Interviewer: The target is an ABC transporter family protein from Lactobacillaceae, possibly a single domain of it: MMFEFDCVSYQYADTVGLDEVSFTIDAGDAVAIMGPNGSGKSTLFKLMCGLLKPTAGTYTYQHATPDFDQLRQTVGFVFQNSDVQLFNETVTDELAFGPLQLGLPEATVQQRVADVIDLLGLASLANRVPYQLSGGEQKLVALGSVLTMNPQTIILDEPFNGLAISYQNRLIDLLNTLHAHGKTIIMSSHDFAKTVPMVDRIVTLNENHQLDFATETSALTVAQEELLNRL

The starting design is an 84-residue minibinder: MSSFRFAFKLLRKIDIKSVSSLFAIIYEAFYFMDELYDEIREEYEKNPDIFTEEEMKEIIREAREEFREELKELLKKFREKKKQ

Where do they meet?

Designer: The binder's second helix lies across a largely hydrophobic stretch of the target that includes Leu51, Phe77, Phe79, Val84, Phe87 and Phe97, among polar residues such as Lys46, Arg72, Asn81 and Gln101. Its third helix meets the target around Asp83, Phe87 and Phe97. Every structure and effect on binding here comes from a prediction model, not a measurement.

Interviewer: Does predicted binding rise after F30L?

Designer: No, it falls. Binder Phe30, in the second helix, rests against the target's Phe79, Val84, Gln85 and Phe87. Leucine loses Phe87, as does binder Leu75, and binder Glu35 loses its salt bridge to target Lys46. Leucine is probably too short to span this patch.

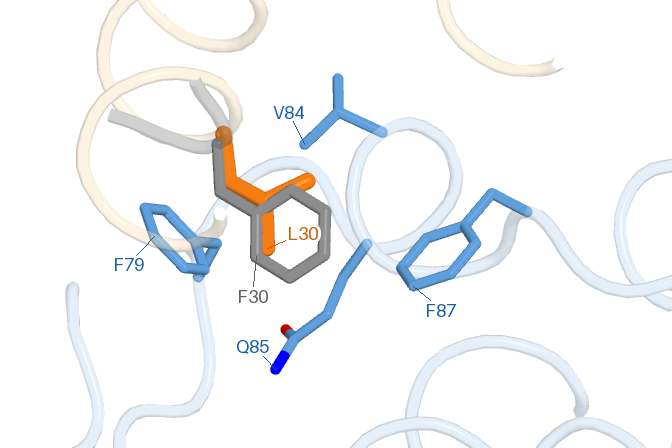
F30L beside target Phe79, Val84, Gln85 and Phe87, with the old side chain gray, the new one orange and the target's residues blue. Dashes in these pictures mark polar contacts in a single prediction; some don't hold up in repeat predictions, and the text doesn't count them.

Interviewer: Should F23Y go into affinity maturation?

Designer: No, it is predicted to weaken binding. Phe23, earlier in that helix, sits against target Gly98, Gln101 and Met149. Tyrosine leaves Gly98 and touches Arg72 and Phe97, while binder Asp34 loses its hold on target Phe79 and Asn81. The added hydroxyl may force the ring into a poorer position.

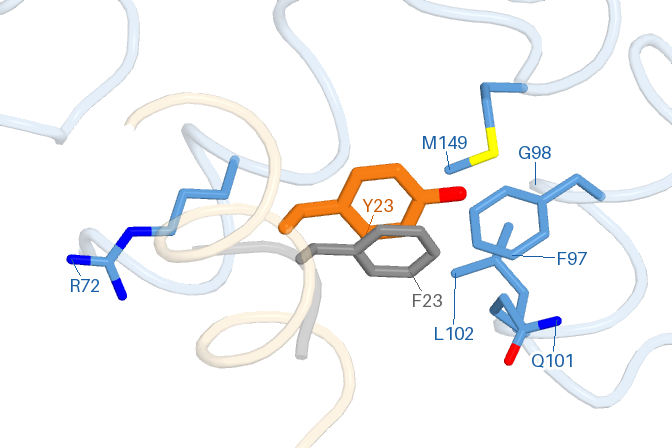
F23Y among target Arg72, Phe97, Gly98, Gln101 and Met149.

Interviewer: Good or bad for binding: Y31F?

Designer: Good, the model says, and it becomes the running best. Either ring at this second-helix position contacts target Lys46, Leu51, Phe77 and Phe79. Binder Tyr27 gains contact with target Phe79, though binder Asp34 loses its hydrogen bond to target Asn81. I infer that the hydroxyl is a burden in these mostly nonpolar surroundings.

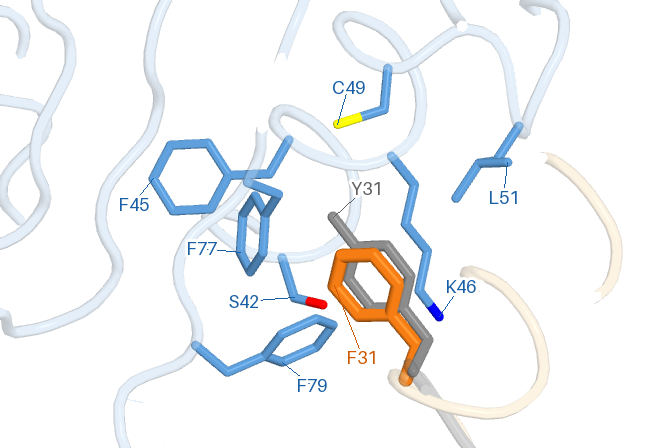
Y31F with target Lys46, Leu51, Phe77 and Phe79.

Interviewer: With Phe31 carried forward, does L22R raise binding?

Designer: No, predicted binding falls sharply. Binder Leu22 leans on target Gln101, whereas arginine hydrogen-bonds to that residue's side chain and backbone. But binder Val19 loses Gln101, and binder Ser20 loses its bond to target Arg72. The new bonds apparently don't repay the disturbed packing at this end of the helix.

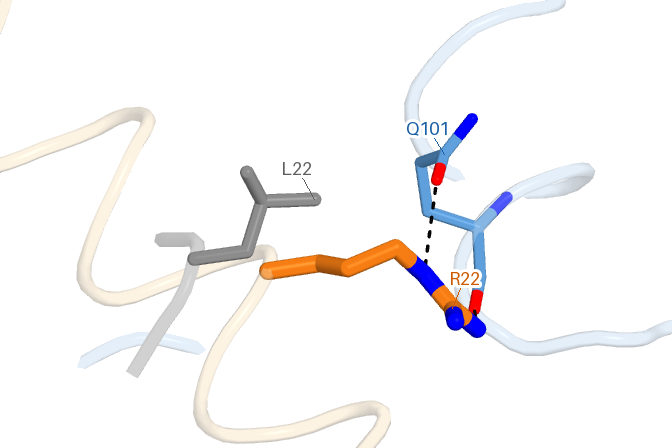
L22R next to target Gln101.

Interviewer: Does F30M belong in the maturation round?

Designer: It's optional, since predicted binding is about the same, and the running best keeps Phe30. Methionine preserves the contacts with target Phe79, Val84, Gln85 and Phe87. Its long, flexible chain reaches Phe87 where leucine doesn't, suggesting that reach matters more here than aromaticity.

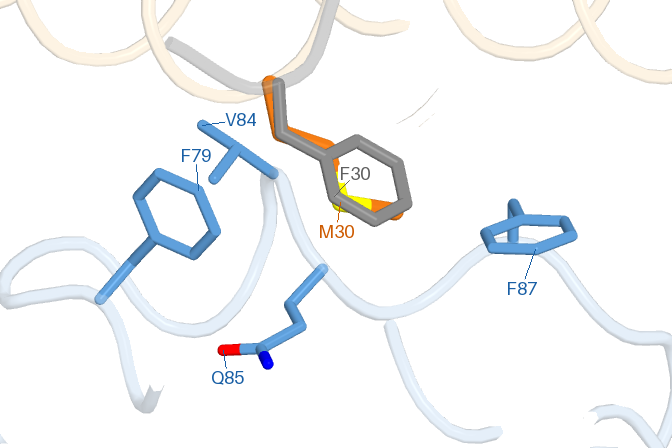
F30M with target Phe79, Val84, Gln85 and Phe87.

Interviewer: Is V19Y good or bad?

Designer: Bad, by the prediction. Binder Val19, near the start of the second helix, touches target Gln101, and the much larger tyrosine finds no further partner. The contacts don't explain the drop.

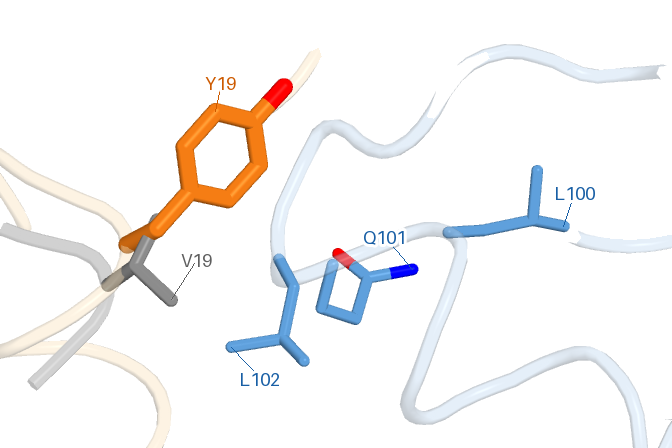
V19Y near target Leu100, Gln101 and Leu102.

Interviewer: Does binding go up with R68K?

Designer: No, it is predicted to stay roughly flat, so Arg68 remains. In the running best, this third-helix arginine forms a salt bridge with target Asp83, hydrogen-bonds to the backbone of Asp83 and Leu86, and lies against Phe87 and Tyr131. Lysine keeps only Phe87, so those polar links seem to add little overall.

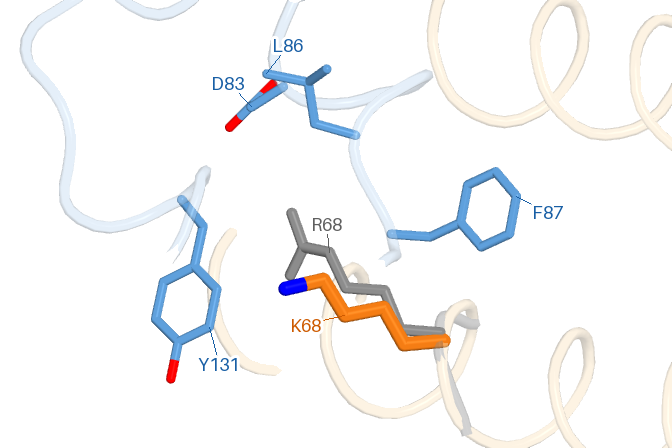
R68K with target Asp83, Leu86, Phe87 and Tyr131.

Interviewer: Should F30W go forward?

Designer: No, expected binding is weaker. Tryptophan touches the same target residues as Phe30, and binder Tyr27 even gains a hydrogen bond to the backbone of target Phe77. No lost contact accounts for the result, though the larger ring may fit the space less comfortably.

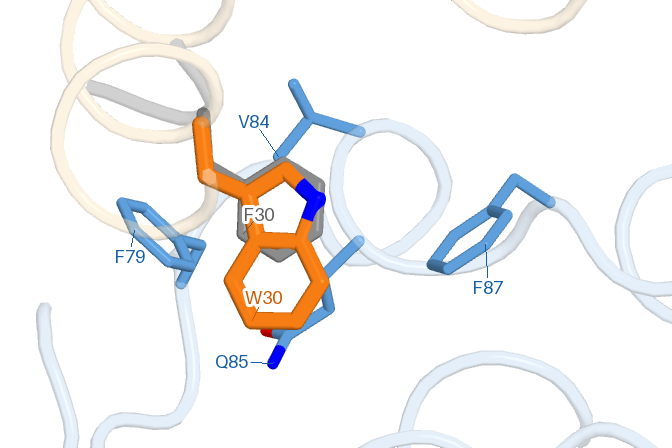
F30W against target Phe79, Val84, Gln85 and Phe87.

Interviewer: Good or bad: L71H?

Designer: Very bad for predicted binding. Leu71, in the binder's third helix, rests on target Phe87. Histidine keeps that contact and adds Phe97, but it brings polar nitrogens up against hydrophobic rings. Shielding them from water probably costs more than the added contact returns.

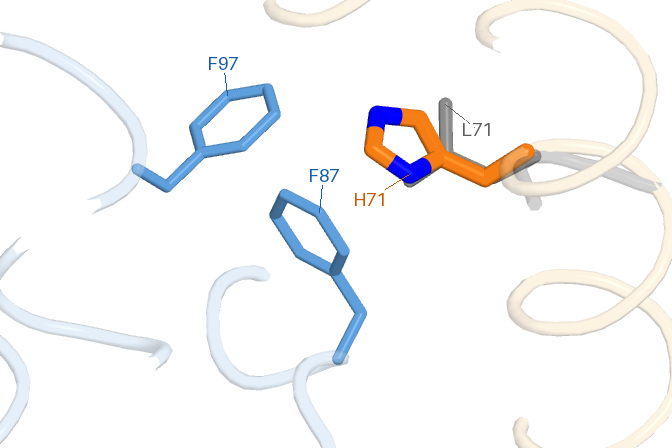
L71H beside target Phe87 and Phe97.

Interviewer: Does R68F increase binding?

Designer: No, the prediction is about level, and the running best is unchanged. Phenylalanine gives up arginine's salt bridge and hydrogen bonds, and lies against target Leu86, Phe87 and Tyr131. Together with the lysine result, that suggests a tolerant position that doesn't need a charge.

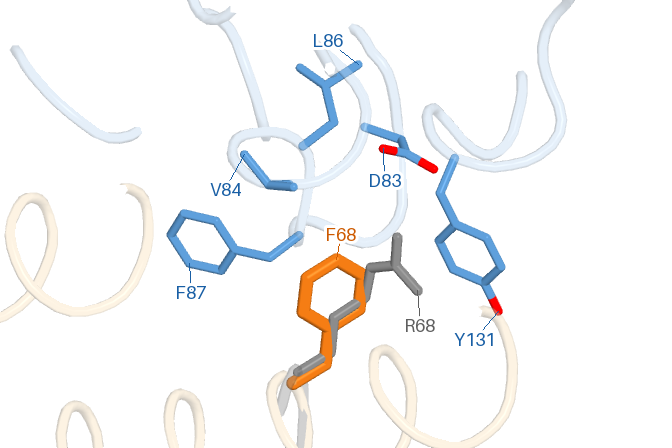
R68F with target Asp83, Leu86, Phe87 and Tyr131.

Interviewer: Should L22F and A24V go into the round together?

Designer: No, the pair is predicted to undermine binding. Binder Phe22 adds target Phe97 to the Gln101 contact, and Val24 touches target Arg72 as alanine does. Between them, however, binder Phe23 loses target Gly98 and Gln101, and binder Ser20 loses its bond to Arg72. Added bulk may unseat Phe23, but I can't assign that to either swap alone.

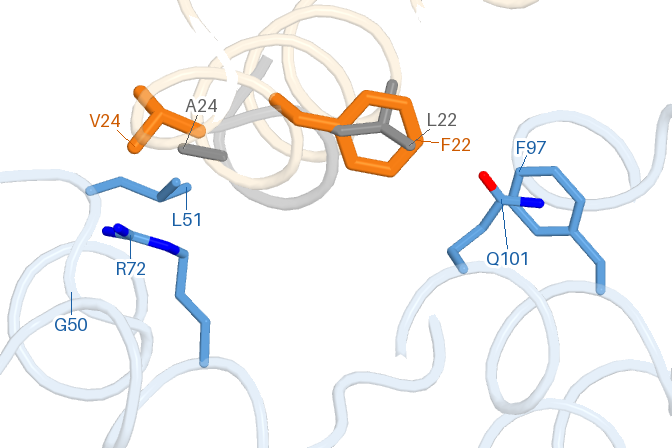
L22F and A24V near target Arg72, Phe97 and Gln101.

Interviewer: Is L71R good or bad for binding?

Designer: Bad, and the predicted loss is large. Arginine still touches target Phe87 and adds hydrogen bonds to the backbone of Val84 and Leu86. Meanwhile binder Arg68 loses Phe87, and binder Lys72 loses a salt bridge with target Glu89. As with histidine, the likely problem is a polar group in a spot suited to a hydrophobic one.

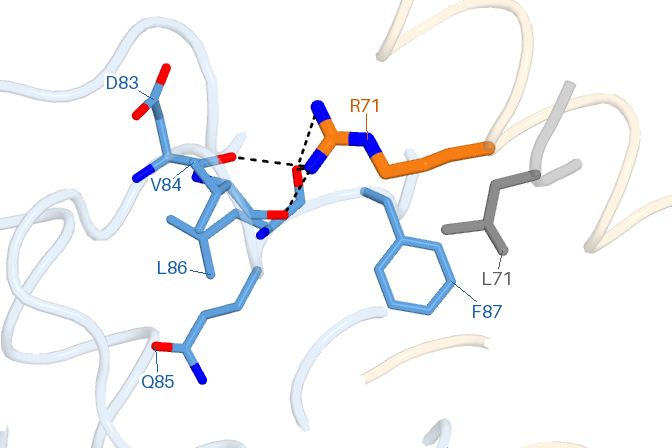
L71R with target Val84, Leu86 and Phe87.

Interviewer: Does binding rise when F23Y is paired with F30Y?

Designer: No, it falls in the model. Binder Tyr23 hydrogen-bonds to the backbone of target Gly98, but loses the packing that Phe23 has with Gly98 and Leu102 in the running best. Tyr30 keeps the contacts of Phe30. Since F23Y is unfavorable alone in the starting design, it may explain this drop, leaving the effect of F30Y unresolved.

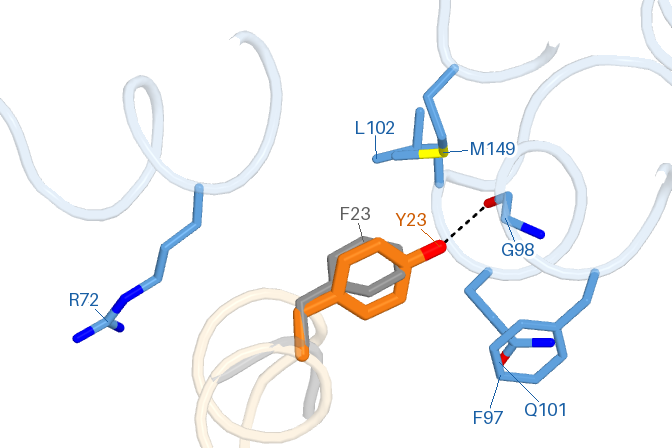
F23Y with target Gly98, Gln101, Leu102 and Met149.

Interviewer: Would you take F31Q into maturation?

Designer: No, it is expected to weaken binding greatly. Glutamine keeps target Lys46 and Phe79 but loses Leu51 and Phe77. With phenylalanine favored over both tyrosine and glutamine, this patch seems to want a large, fully nonpolar side chain.

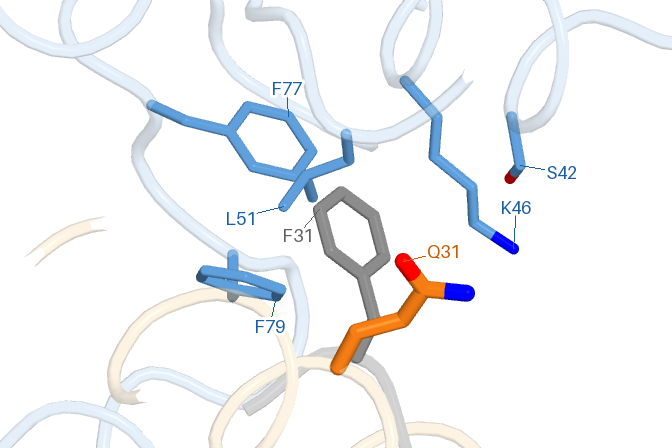
F31Q with target Lys46, Leu51, Phe77 and Phe79.

Interviewer: Good or bad for binding: F4V?

Designer: Good, according to the prediction, so Val4 joins Phe31 in the running best. Neither residue at this position in the binder's first helix makes lasting contact with the target. Binder Asp34 regains its hydrogen bond to target Asn81, but that also happens in several poorer mutants. The contacts leave this gain unexplained.

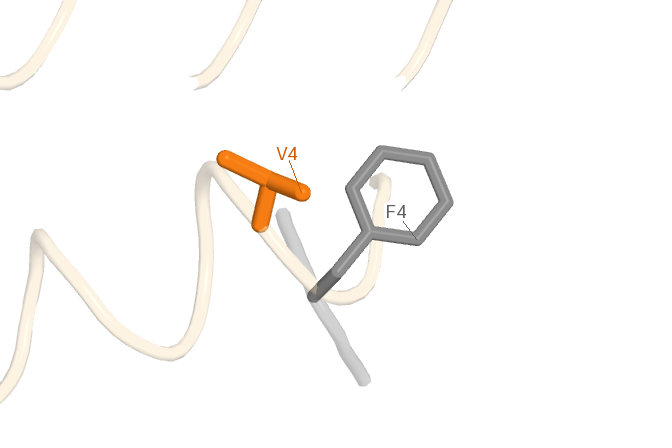
F4V, with no target residue close enough to be drawn.

Interviewer: Do F23V and F67L together raise binding?

Designer: No, predicted binding drops steeply. Binder Val23 loses target Gly98, Gln101, Leu102 and Met149, touching only Arg72. Position 67, in the binder's third helix, just grazes target Val84 either way. Removing the ring at 23 is the likelier cause, although the swaps aren't separated.

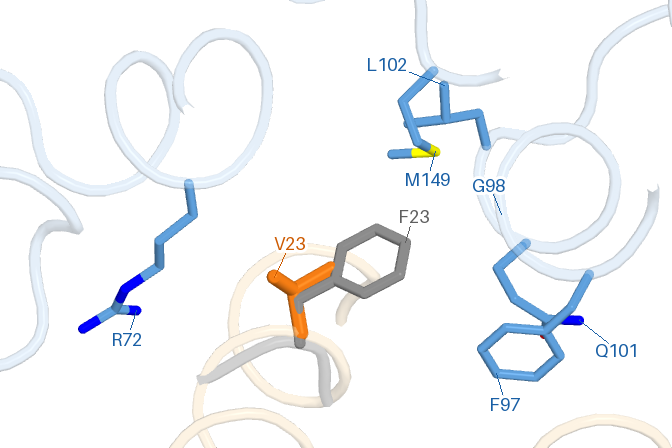
F23V among target Arg72, Gly98, Gln101, Leu102 and Met149.

Interviewer: Should I26M and Y37I go forward together?

Designer: Yes, they are predicted to boost binding, and both enter the running best. In the second helix, Met26 keeps isoleucine's contact with target Phe97 and also reaches Phe87. Ile37 stays on target Asn81 but gives up tyrosine's contact with Val84. Binder Asp34 gains a hydrogen bond to Asn81's backbone, and binder Asp38 and Arg41 bond to Asn81 too, while binder Phe23 loses target Gly98. Methionine's reach could help, as could the room freed around Asn81, but neither swap can take the credit alone.

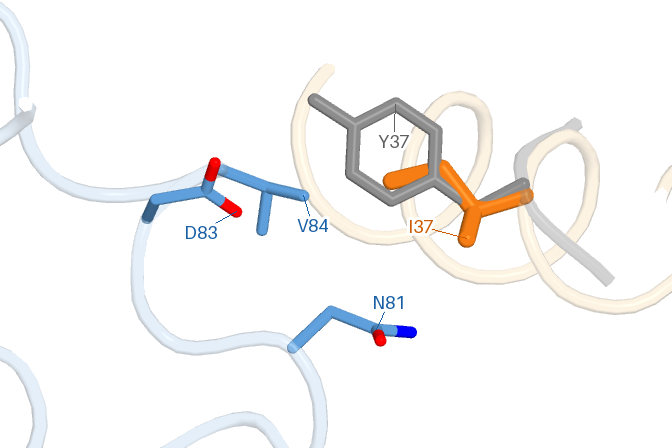
Y37I beside target Asn81, Asp83 and Val84.

Interviewer: Which design is best overall?

Designer: The one carrying F4V, I26M, Y31F and Y37I. Its predicted binding is far better than the starting design's, and the model is confident about its interface.

Its sequence is: MSSVRFAFKLLRKIDIKSVSSLFAIMYEAFFFMDELIDEIREEYEKNPDIFTEEEMKEIIREAREEFREELKELLKKFREKKKQ

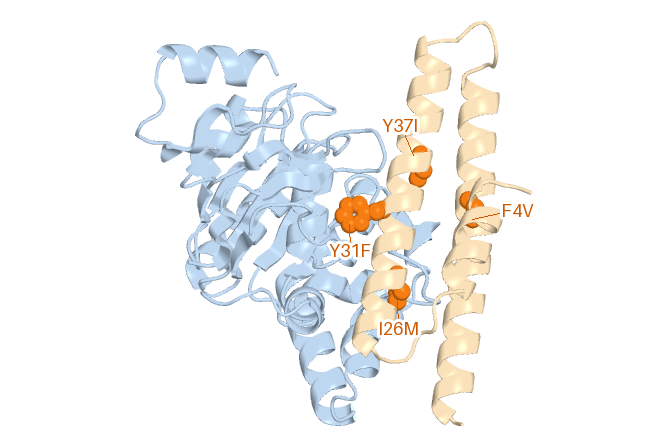
The whole final complex, with the target pale blue, the binder pale orange and the side chains that differ from the start as orange spheres.

Interviewer: So what does this target want from a binder?

Designer: The predictions favor a well-fitted hydrophobic face. That means phenylalanine at binder position 31 against target Leu51, Phe77 and Phe79, and at 23 against target Gln101, Leu102 and Met149. Position 30 suits phenylalanine or methionine, both of which reach target Phe87, and position 71 suits leucine against that same ring. Methionine at 26 and isoleucine at 37 are favored as a pair, with polar binder side chains gathered around target Asn81. Position 68 accepts arginine, lysine or phenylalanine, and valine at 4 is favored for reasons the interface doesn't reveal.

The predictions argue against polar replacements at 31 and 71, tyrosine at 23, leucine or tryptophan at 30, arginine at 22, tyrosine at 19, and enlarging 22 and 24 together. On this surface, new hydrogen bonds are not expected to make up for disturbed hydrophobic packing.